Side-chain changes in a nanobody against a Helicobacter metallopeptidase

The target is an M67 family metallopeptidase from Helicobacter.

Target sequence: MCLKLSTQHYQALLEHATKDSKLECCGYLLGYSQQNQNILNSIYPMRNAHSFPQTHFAFVPQEQLQVFHHCKSQNLQIIGIYHSHPSSPPIPSKEDLRFAYFEELSFLIISLQYGINLASYRISHNHTREERIEILGNSLR

Starting nanobody, numbered sequentially along the chain: QVQLQESGGGLVQPGGSLRLSCAASGTTRPSLIMGWYRQAPGKERELVASIFAPDTPYYAESVEGRFTISRDNVKNTLYLQMNSLKPEDTAMYYCRDFESNSWGQGTQVTVSS

Backbone model:
Amino acid sequence: MCLKLSTQHYQALLEHATKDSKLECCGYLLGYSQQNQNILNSIYPMRNAHSFPQTHFAFVPQEQLQVFHHCKSQNLQIIGIYHSHPSSPPIPSKEDLRFAYFEELSFLIISLQYGINLASYRISHNHTREERIEILGNSLR
Amino acid sequence: QVQLQESGGGLVQPGGSLRLSCAASGTTRPSLIMGWYRQAPGKERELVASIFAPDTPYYAESVEGRFTISRDNVKNTLYLQMNSLKPEDTAMYYCRDFESNSWGQGTQVTVSS
């Protein structure tokens, strides 16, 4: 199990997570899935619609439909979800266990607590598994 | 191949309630995005409610506060709880799996006194 992304993807994630570093950012990971590997093509930043965005995230429902249409038009798949933890470690919350039936999705967490730390997970009914993140050299300019 | 089967429609008085179900088969996991549409006579299908992984709902303005979408990922079944029904809710209701672009056959909801 692995999430593969480029240095450009990493920079885009950091730009989003640090734009308003006191609040959780969130979005979708778009790309392709092959043999238990999720290969990132692009991120899709989303607004955080949660009432308590310092410690929680929620998507704007109308924007989720736009993501679906975007994926169909670009021949992309939703391969995961990302969000940031401004003040906590990159560990899934109890709420994140709601993804238990979507274990093909990478669940990427960007912690800003002590510098920048990334962790990615696959969430199943009975447990959470950390997956390897591979940051590949810049293949796109 | 994803197959969808709706049930739970019927005749109900204004102010009443119905619960629609949509059983999905032919897939190894729940779809990331599912929803309910409706079509009244002489009108185009319109989105009523959708649910995105893991459980984020969206509602059309005309039904917000009265309808509740939910799903049971173990049974792979989508639900629509319809409360405070009005004659304008009369329509054929369709379940949709957005990922496979599959539609059910529909279940009729009729609200009349």

All structures and outcomes described here are computed predictions, not measurements.

Trial 1 makes the change p.Leu32Thr in the nanobody's CDR1, and predicted affinity falls relative to the starting design. Leu32 lies against the target's Ile78, Phe102 and Leu105, a hydrophobic cluster. Threonine, shorter and partly polar, probably covers that surface poorly, although the variant cannot be placed reliably on the target. Leucine stays.

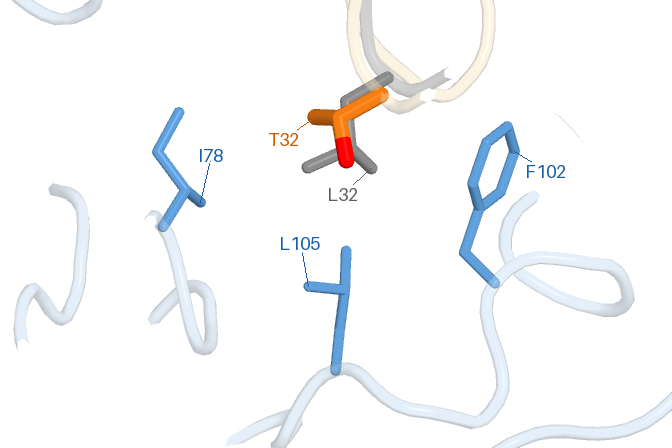
Close-up of p.Leu32Thr with target Ile78, Phe102 and Leu105, showing the old side chain in gray, the new one in orange and target residues in blue. In every panel, a dashed line is a polar contact in that particular model; only those that persist from model to model count as bonds in the text.

In trial 2, p.Phe98Tyr in CDR3 leaves predicted affinity about the same. Tyrosine keeps the contact with target Phe68 and also reaches Leu65, while the nanobody's Thr56 loses contact with target Gln64. The hydroxyl brings no evident net benefit and is not kept.

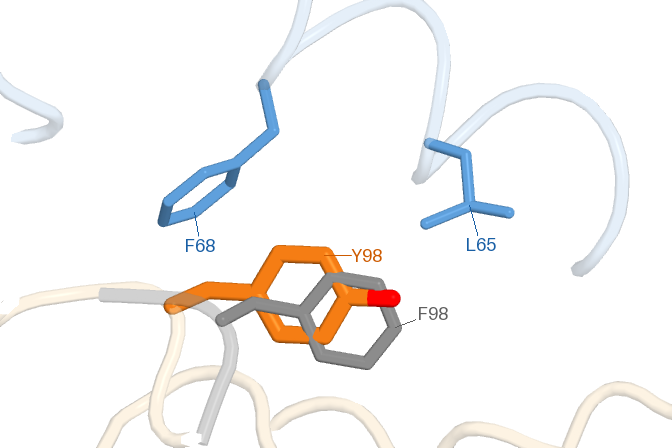
The change p.Phe98Tyr with target Leu65 and Phe68.

Trial 3 introduces p.Thr56Val in CDR2, with little effect on predicted binding. Threonine rests against target Gln64, and the similarly shaped valine touches Pro61 as well. The threonine hydroxyl appears dispensable, but the starting sequence remains the best design so far.

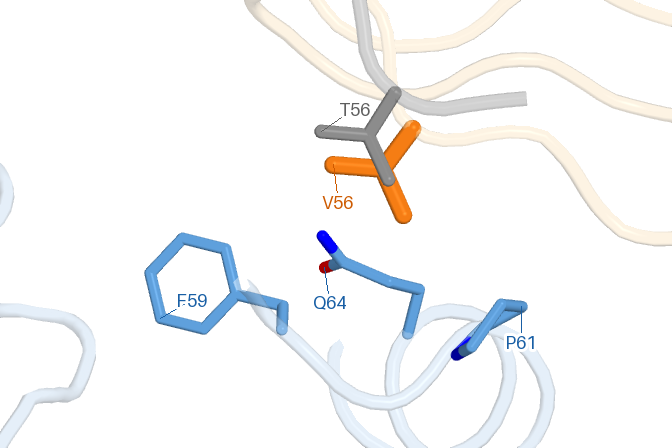
The change p.Thr56Val with target Phe59, Pro61 and Gln64.

Trial 4 combines p.Leu32Gly and p.Thr56Ile, and the variant is predicted to bind much more weakly. Its position on the target is uncertain. Glycine removes the side chain that meets the hydrophobic cluster, while isoleucine adds bulk near target Gln64. This trial cannot separate the two effects, and both changes are dropped.

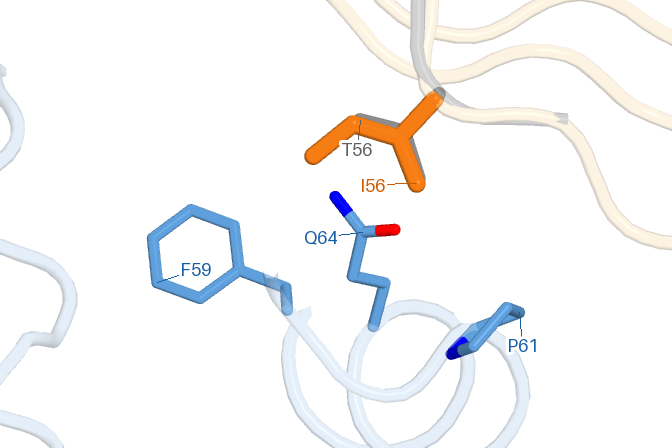
The change p.Thr56Ile, laid onto the earlier design's pose, with target Phe59, Pro61 and Gln64.

The CDR2 change p.Asp55Ser, in trial 5, is predicted to destabilize the complex. Asp55 forms a salt bridge with target Arg98, which neutral serine cannot reproduce. That loss may explain the result in this background, though no dependable model of the new interface emerges. Aspartate is retained.

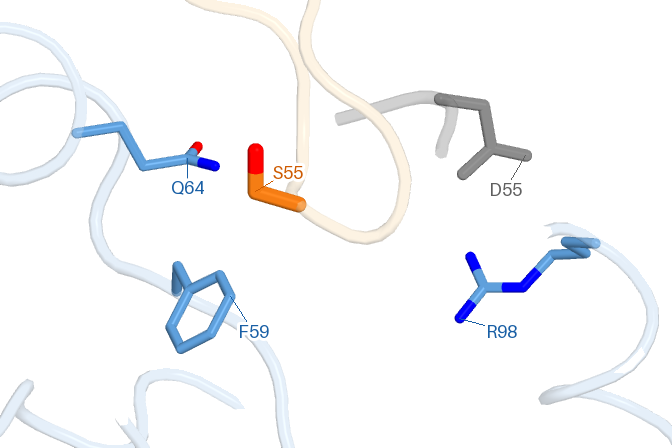
The change p.Asp55Ser, laid onto the earlier design's pose, with target Phe59, Gln64 and Arg98.

With p.Phe98Leu in trial 6, predicted affinity holds steady. The ring's contact with target Phe68 disappears, and leucine only grazes Leu65. Nanobody position 98 thus seems not to need an aromatic group, but without a gain the change is set aside.

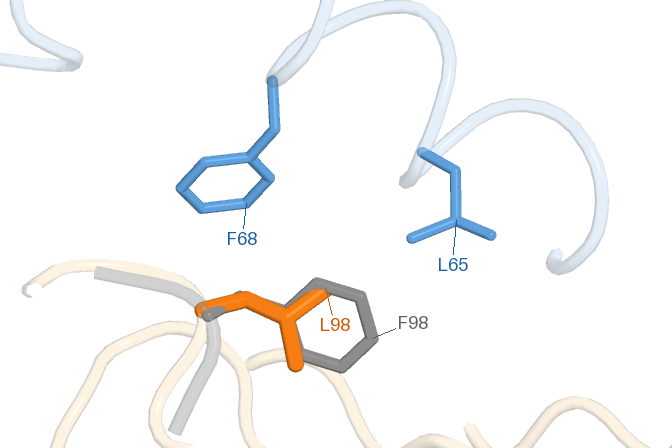
The change p.Phe98Leu with target Leu65 and Phe68.

Trial 7 makes p.Ile33Gly in CDR1, and predicted affinity rises sharply. Ile33 sits against target Phe68, which glycine hardly reaches. However, the nanobody's Leu32 and Phe52 now both meet Phe68, and its Arg29 gains contact with target Phe102. The branched side chain may have been keeping its neighbors from settling onto the target. The gain comes despite the loss of the Asp55 salt bridge to target Arg98 and the Thr56 contact with target Gln64. This variant becomes the best design so far.

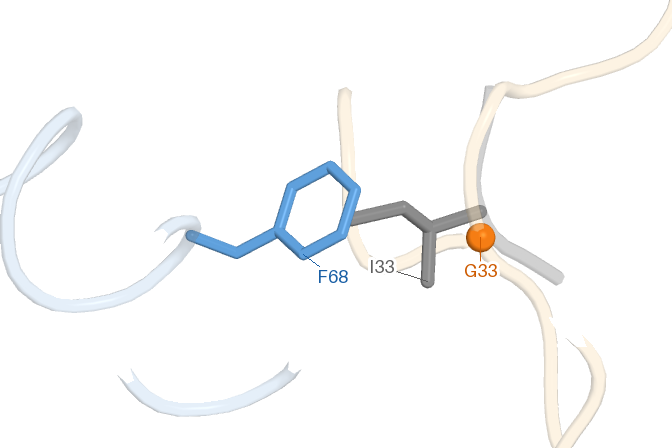
The change p.Ile33Gly with target Phe68.

In trial 8, p.Ser31Asn in CDR1 is predicted to destabilize the complex greatly and is discarded. Serine and asparagine both make only marginal contact with target Phe102, but the nanobody's Arg29 loses its contact with that ring. A shift in the loop is possible, though the contacts do not account for so large an effect.

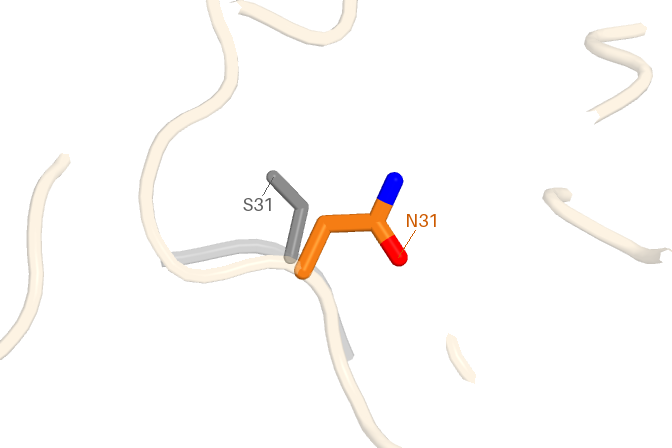
The change p.Ser31Asn, with no target residue close enough to be drawn.

Trial 9 applies p.Leu32Gly alone to the best design so far, and predicted affinity falls steeply. Leu32 now spans target Phe68, Ile78, Phe102 and Leu105, and without it no convincing bound arrangement is found. Together with the threonine result, this suggests that the cluster needs a substantial nonpolar side chain. Leucine is kept.

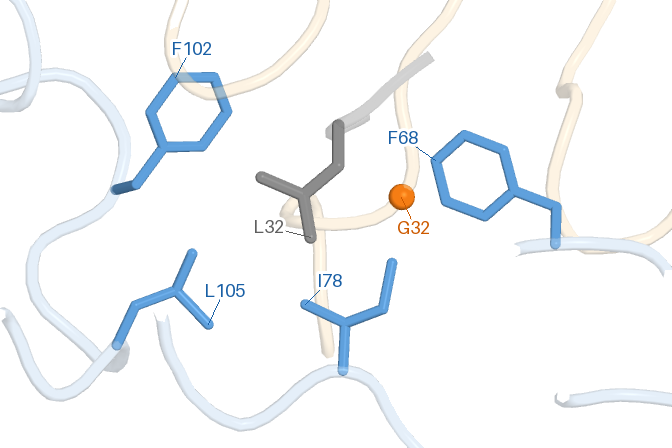
The change p.Leu32Gly with target Phe68, Ile78, Phe102 and Leu105.

Trial 10 pairs p.Pro54Gly in CDR2 with p.Asn101Asp in CDR3, and the nanobody is predicted to bind more tightly. Glycine gives up proline's packing against target Phe59, Ile81, Arg98 and Phe99 but preserves the backbone hydrogen bond to Arg98. Next to it, Ala53 gains contact with target Phe99 and loses a backbone hydrogen bond to target Gln64. In CDR3, asparagine only brushes target Lys72, whereas negatively charged aspartate forms a salt bridge with it. Either the charge pairing or a more flexible CDR2 could help, and neither change is tested alone. Both are carried forward.

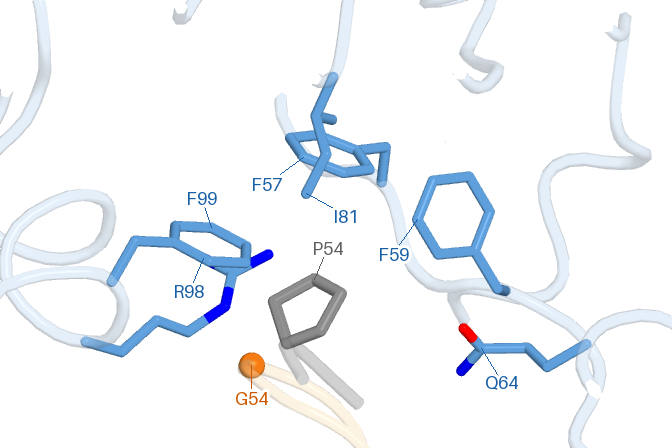
The change p.Pro54Gly with target Phe57, Phe59, Gln64, Ile81, Arg98 and Phe99.

In trial 11, p.Phe52Tyr in CDR2 is predicted to stabilize the complex. Phenylalanine lies along a target helix, touching Pro61, Gln64, Leu65 and Phe68. Tyrosine keeps these contacts except Leu65, and the nanobody's Asp101 now also nestles against target Lys72. No new hydrogen bond explains the gain, so it may reflect a small adjustment in how the nanobody sits. Tyr52 joins the best design so far.

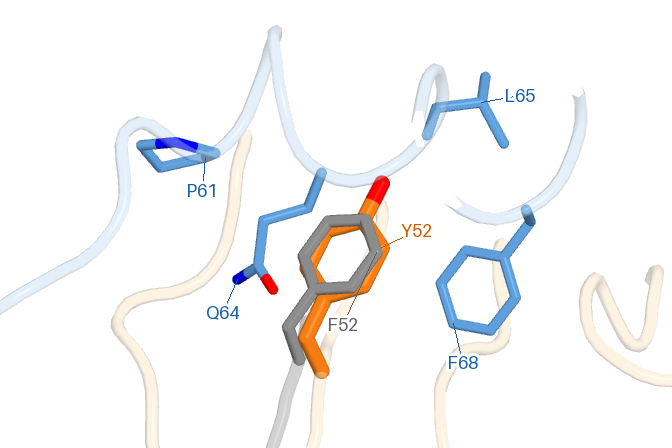
The change p.Phe52Tyr with target Pro61, Gln64, Leu65 and Phe68.

Trial 12 makes p.Pro57Ala in CDR2, and predicted affinity is essentially unchanged. Both residues merely skim target Pro61, so the proline ring appears to contribute little. The change is not adopted.

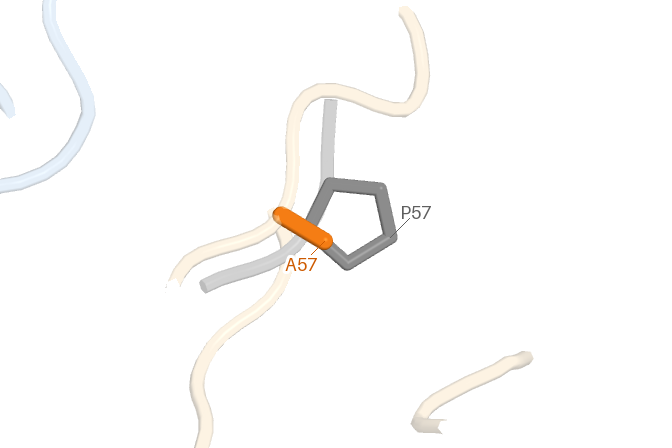
The change p.Pro57Ala, with no target residue close enough to be drawn.

With p.Tyr52Leu in trial 13, the nanobody is predicted to bind far more weakly. Leucine still meets target Gln64 but loses Pro61 and Phe68. Hydrophobicity alone seems insufficient, and the length and flat face of a ring are probably needed to span this stretch of helix. Tyrosine stays.

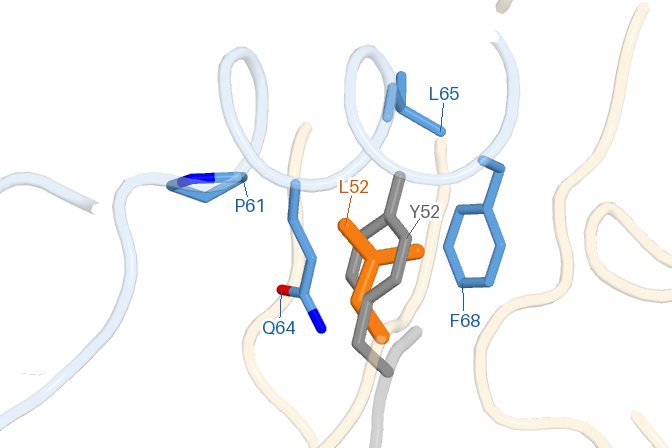
The change p.Tyr52Leu with target Pro61, Gln64, Leu65 and Phe68.

The change in trial 14, p.Thr56Ser, makes no appreciable difference to predicted affinity. Threonine is by now only in faint contact with target Pro61, as is serine, consistent with a peripheral position. Threonine remains.

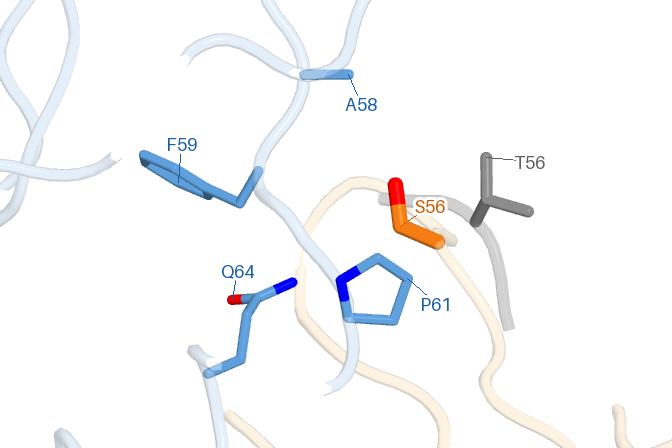
The change p.Thr56Ser with target Ala58, Phe59, Pro61 and Gln64.

Trial 15 combines p.Ala53Glu and p.Pro57Ala in CDR2, and predicted affinity falls heavily. The variant has no well-defined placement on the target. Since p.Pro57Ala alone is neutral in the same background, glutamate is the likely cause. Ala53 fits against target Phe99 and Phe102, where a longer, charged side chain would probably be crowded and poorly solvated. Neither change is kept.

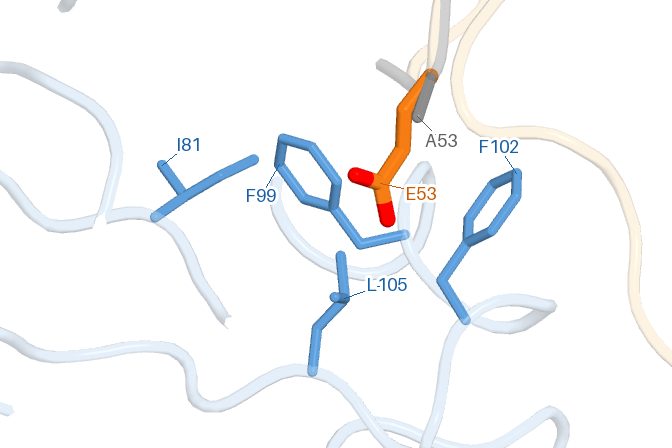
The change p.Ala53Glu, laid onto the earlier design's pose, with target Ile81, Phe99, Phe102 and Leu105.

In trial 16, p.Tyr52Arg is predicted to destabilize the complex severely, and is rejected. The bound geometry becomes uncertain. Flexible, charged arginine is presumably a poor substitute for a ring lying against target Pro61, Gln64 and Phe68.

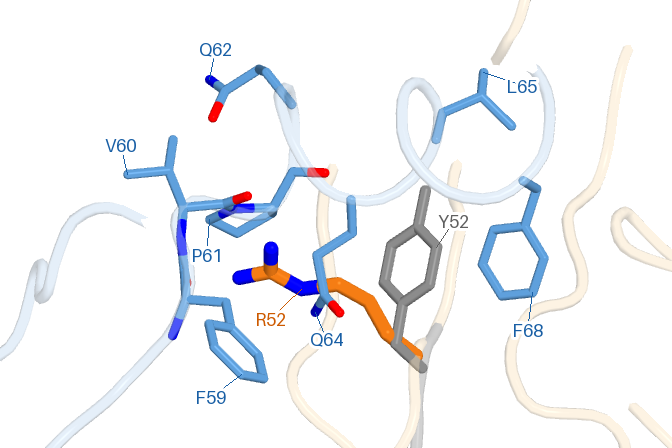
The change p.Tyr52Arg, laid onto the earlier design's pose, with target Phe59, Val60, Pro61, Gln62, Gln64, Leu65 and Phe68.

Trial 17 makes p.Tyr52Trp, and the variant is predicted to bind much more weakly. Tryptophan retains tyrosine's contacts and adds target Leu65. Elsewhere, however, the nanobody's Tyr58 parts from target Gln62, and its Asp101 no longer packs against target Lys72. The larger ring system may push other parts of the interface out of place, so tyrosine is retained.

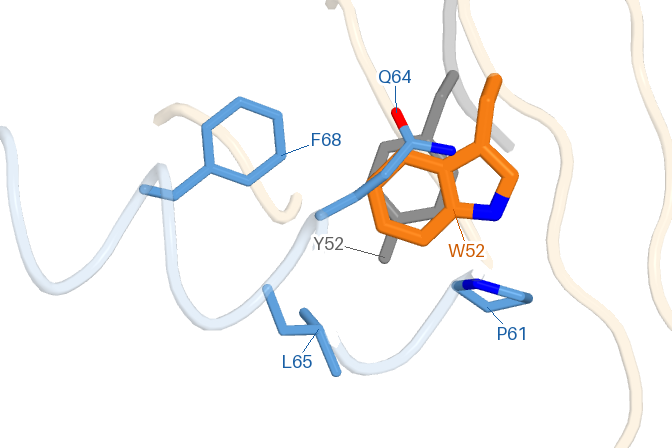
The change p.Tyr52Trp with target Pro61, Gln64, Leu65 and Phe68.

The best design overall carries p.Ile33Gly, p.Phe52Tyr, p.Pro54Gly and p.Asn101Asp. It is predicted to bind much more tightly than the starting nanobody, and its interface is modelled with confidence.

Final sequence: QVQLQESGGGLVQPGGSLRLSCAASGTTRPSLGMGWYRQAPGKERELVASIYAGDTPYYAESVEGRFTISRDNVKNTLYLQMNSLKPEDTAMYYCRDFESDSWGQGTQVTVSS

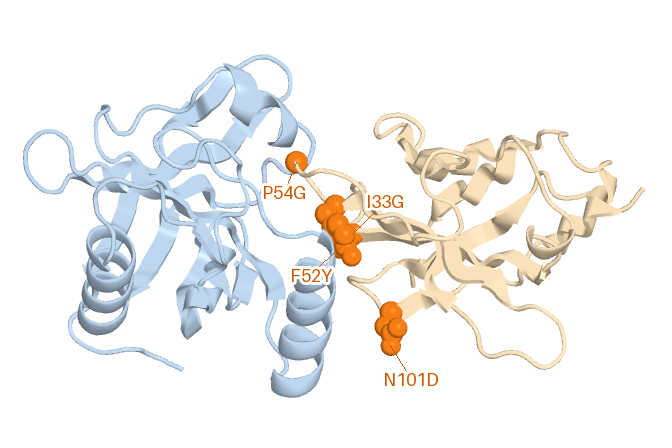
The whole final complex, with the target in pale blue, the nanobody in pale orange and the side chains that differ from the start as orange spheres.

For this target, the predictions favor close nonpolar packing around Phe68 and Phe102. The nanobody supplies it with leucine at position 32, reaching those rings along with target Ile78 and Leu105, and with a small alanine at 53 against target Phe99 and Phe102. Glycine at 33 appears to leave room for neighboring side chains to approach. Position 52 favors a single aromatic ring along the target helix, with tyrosine ahead of phenylalanine.

Complementary charges accompany this packing: nanobody Arg29 pairs with target Glu104, and nanobody Asp101 with target Lys72. The former is untested, and the latter is favored only in combination with Gly54. Nanobody positions 56, 57 and 98 tolerate the single changes tried there, without gain.

The predictions argue against shrinking the nanobody's Leu32, placing leucine, arginine or tryptophan at 52, or replacing Ser31 with asparagine, and probably against glutamate at 53. Serine at 55 is also disfavored, at least in the starting design. Throughout, they favor side chains that let the whole interface fit, even when that means giving up a local contact.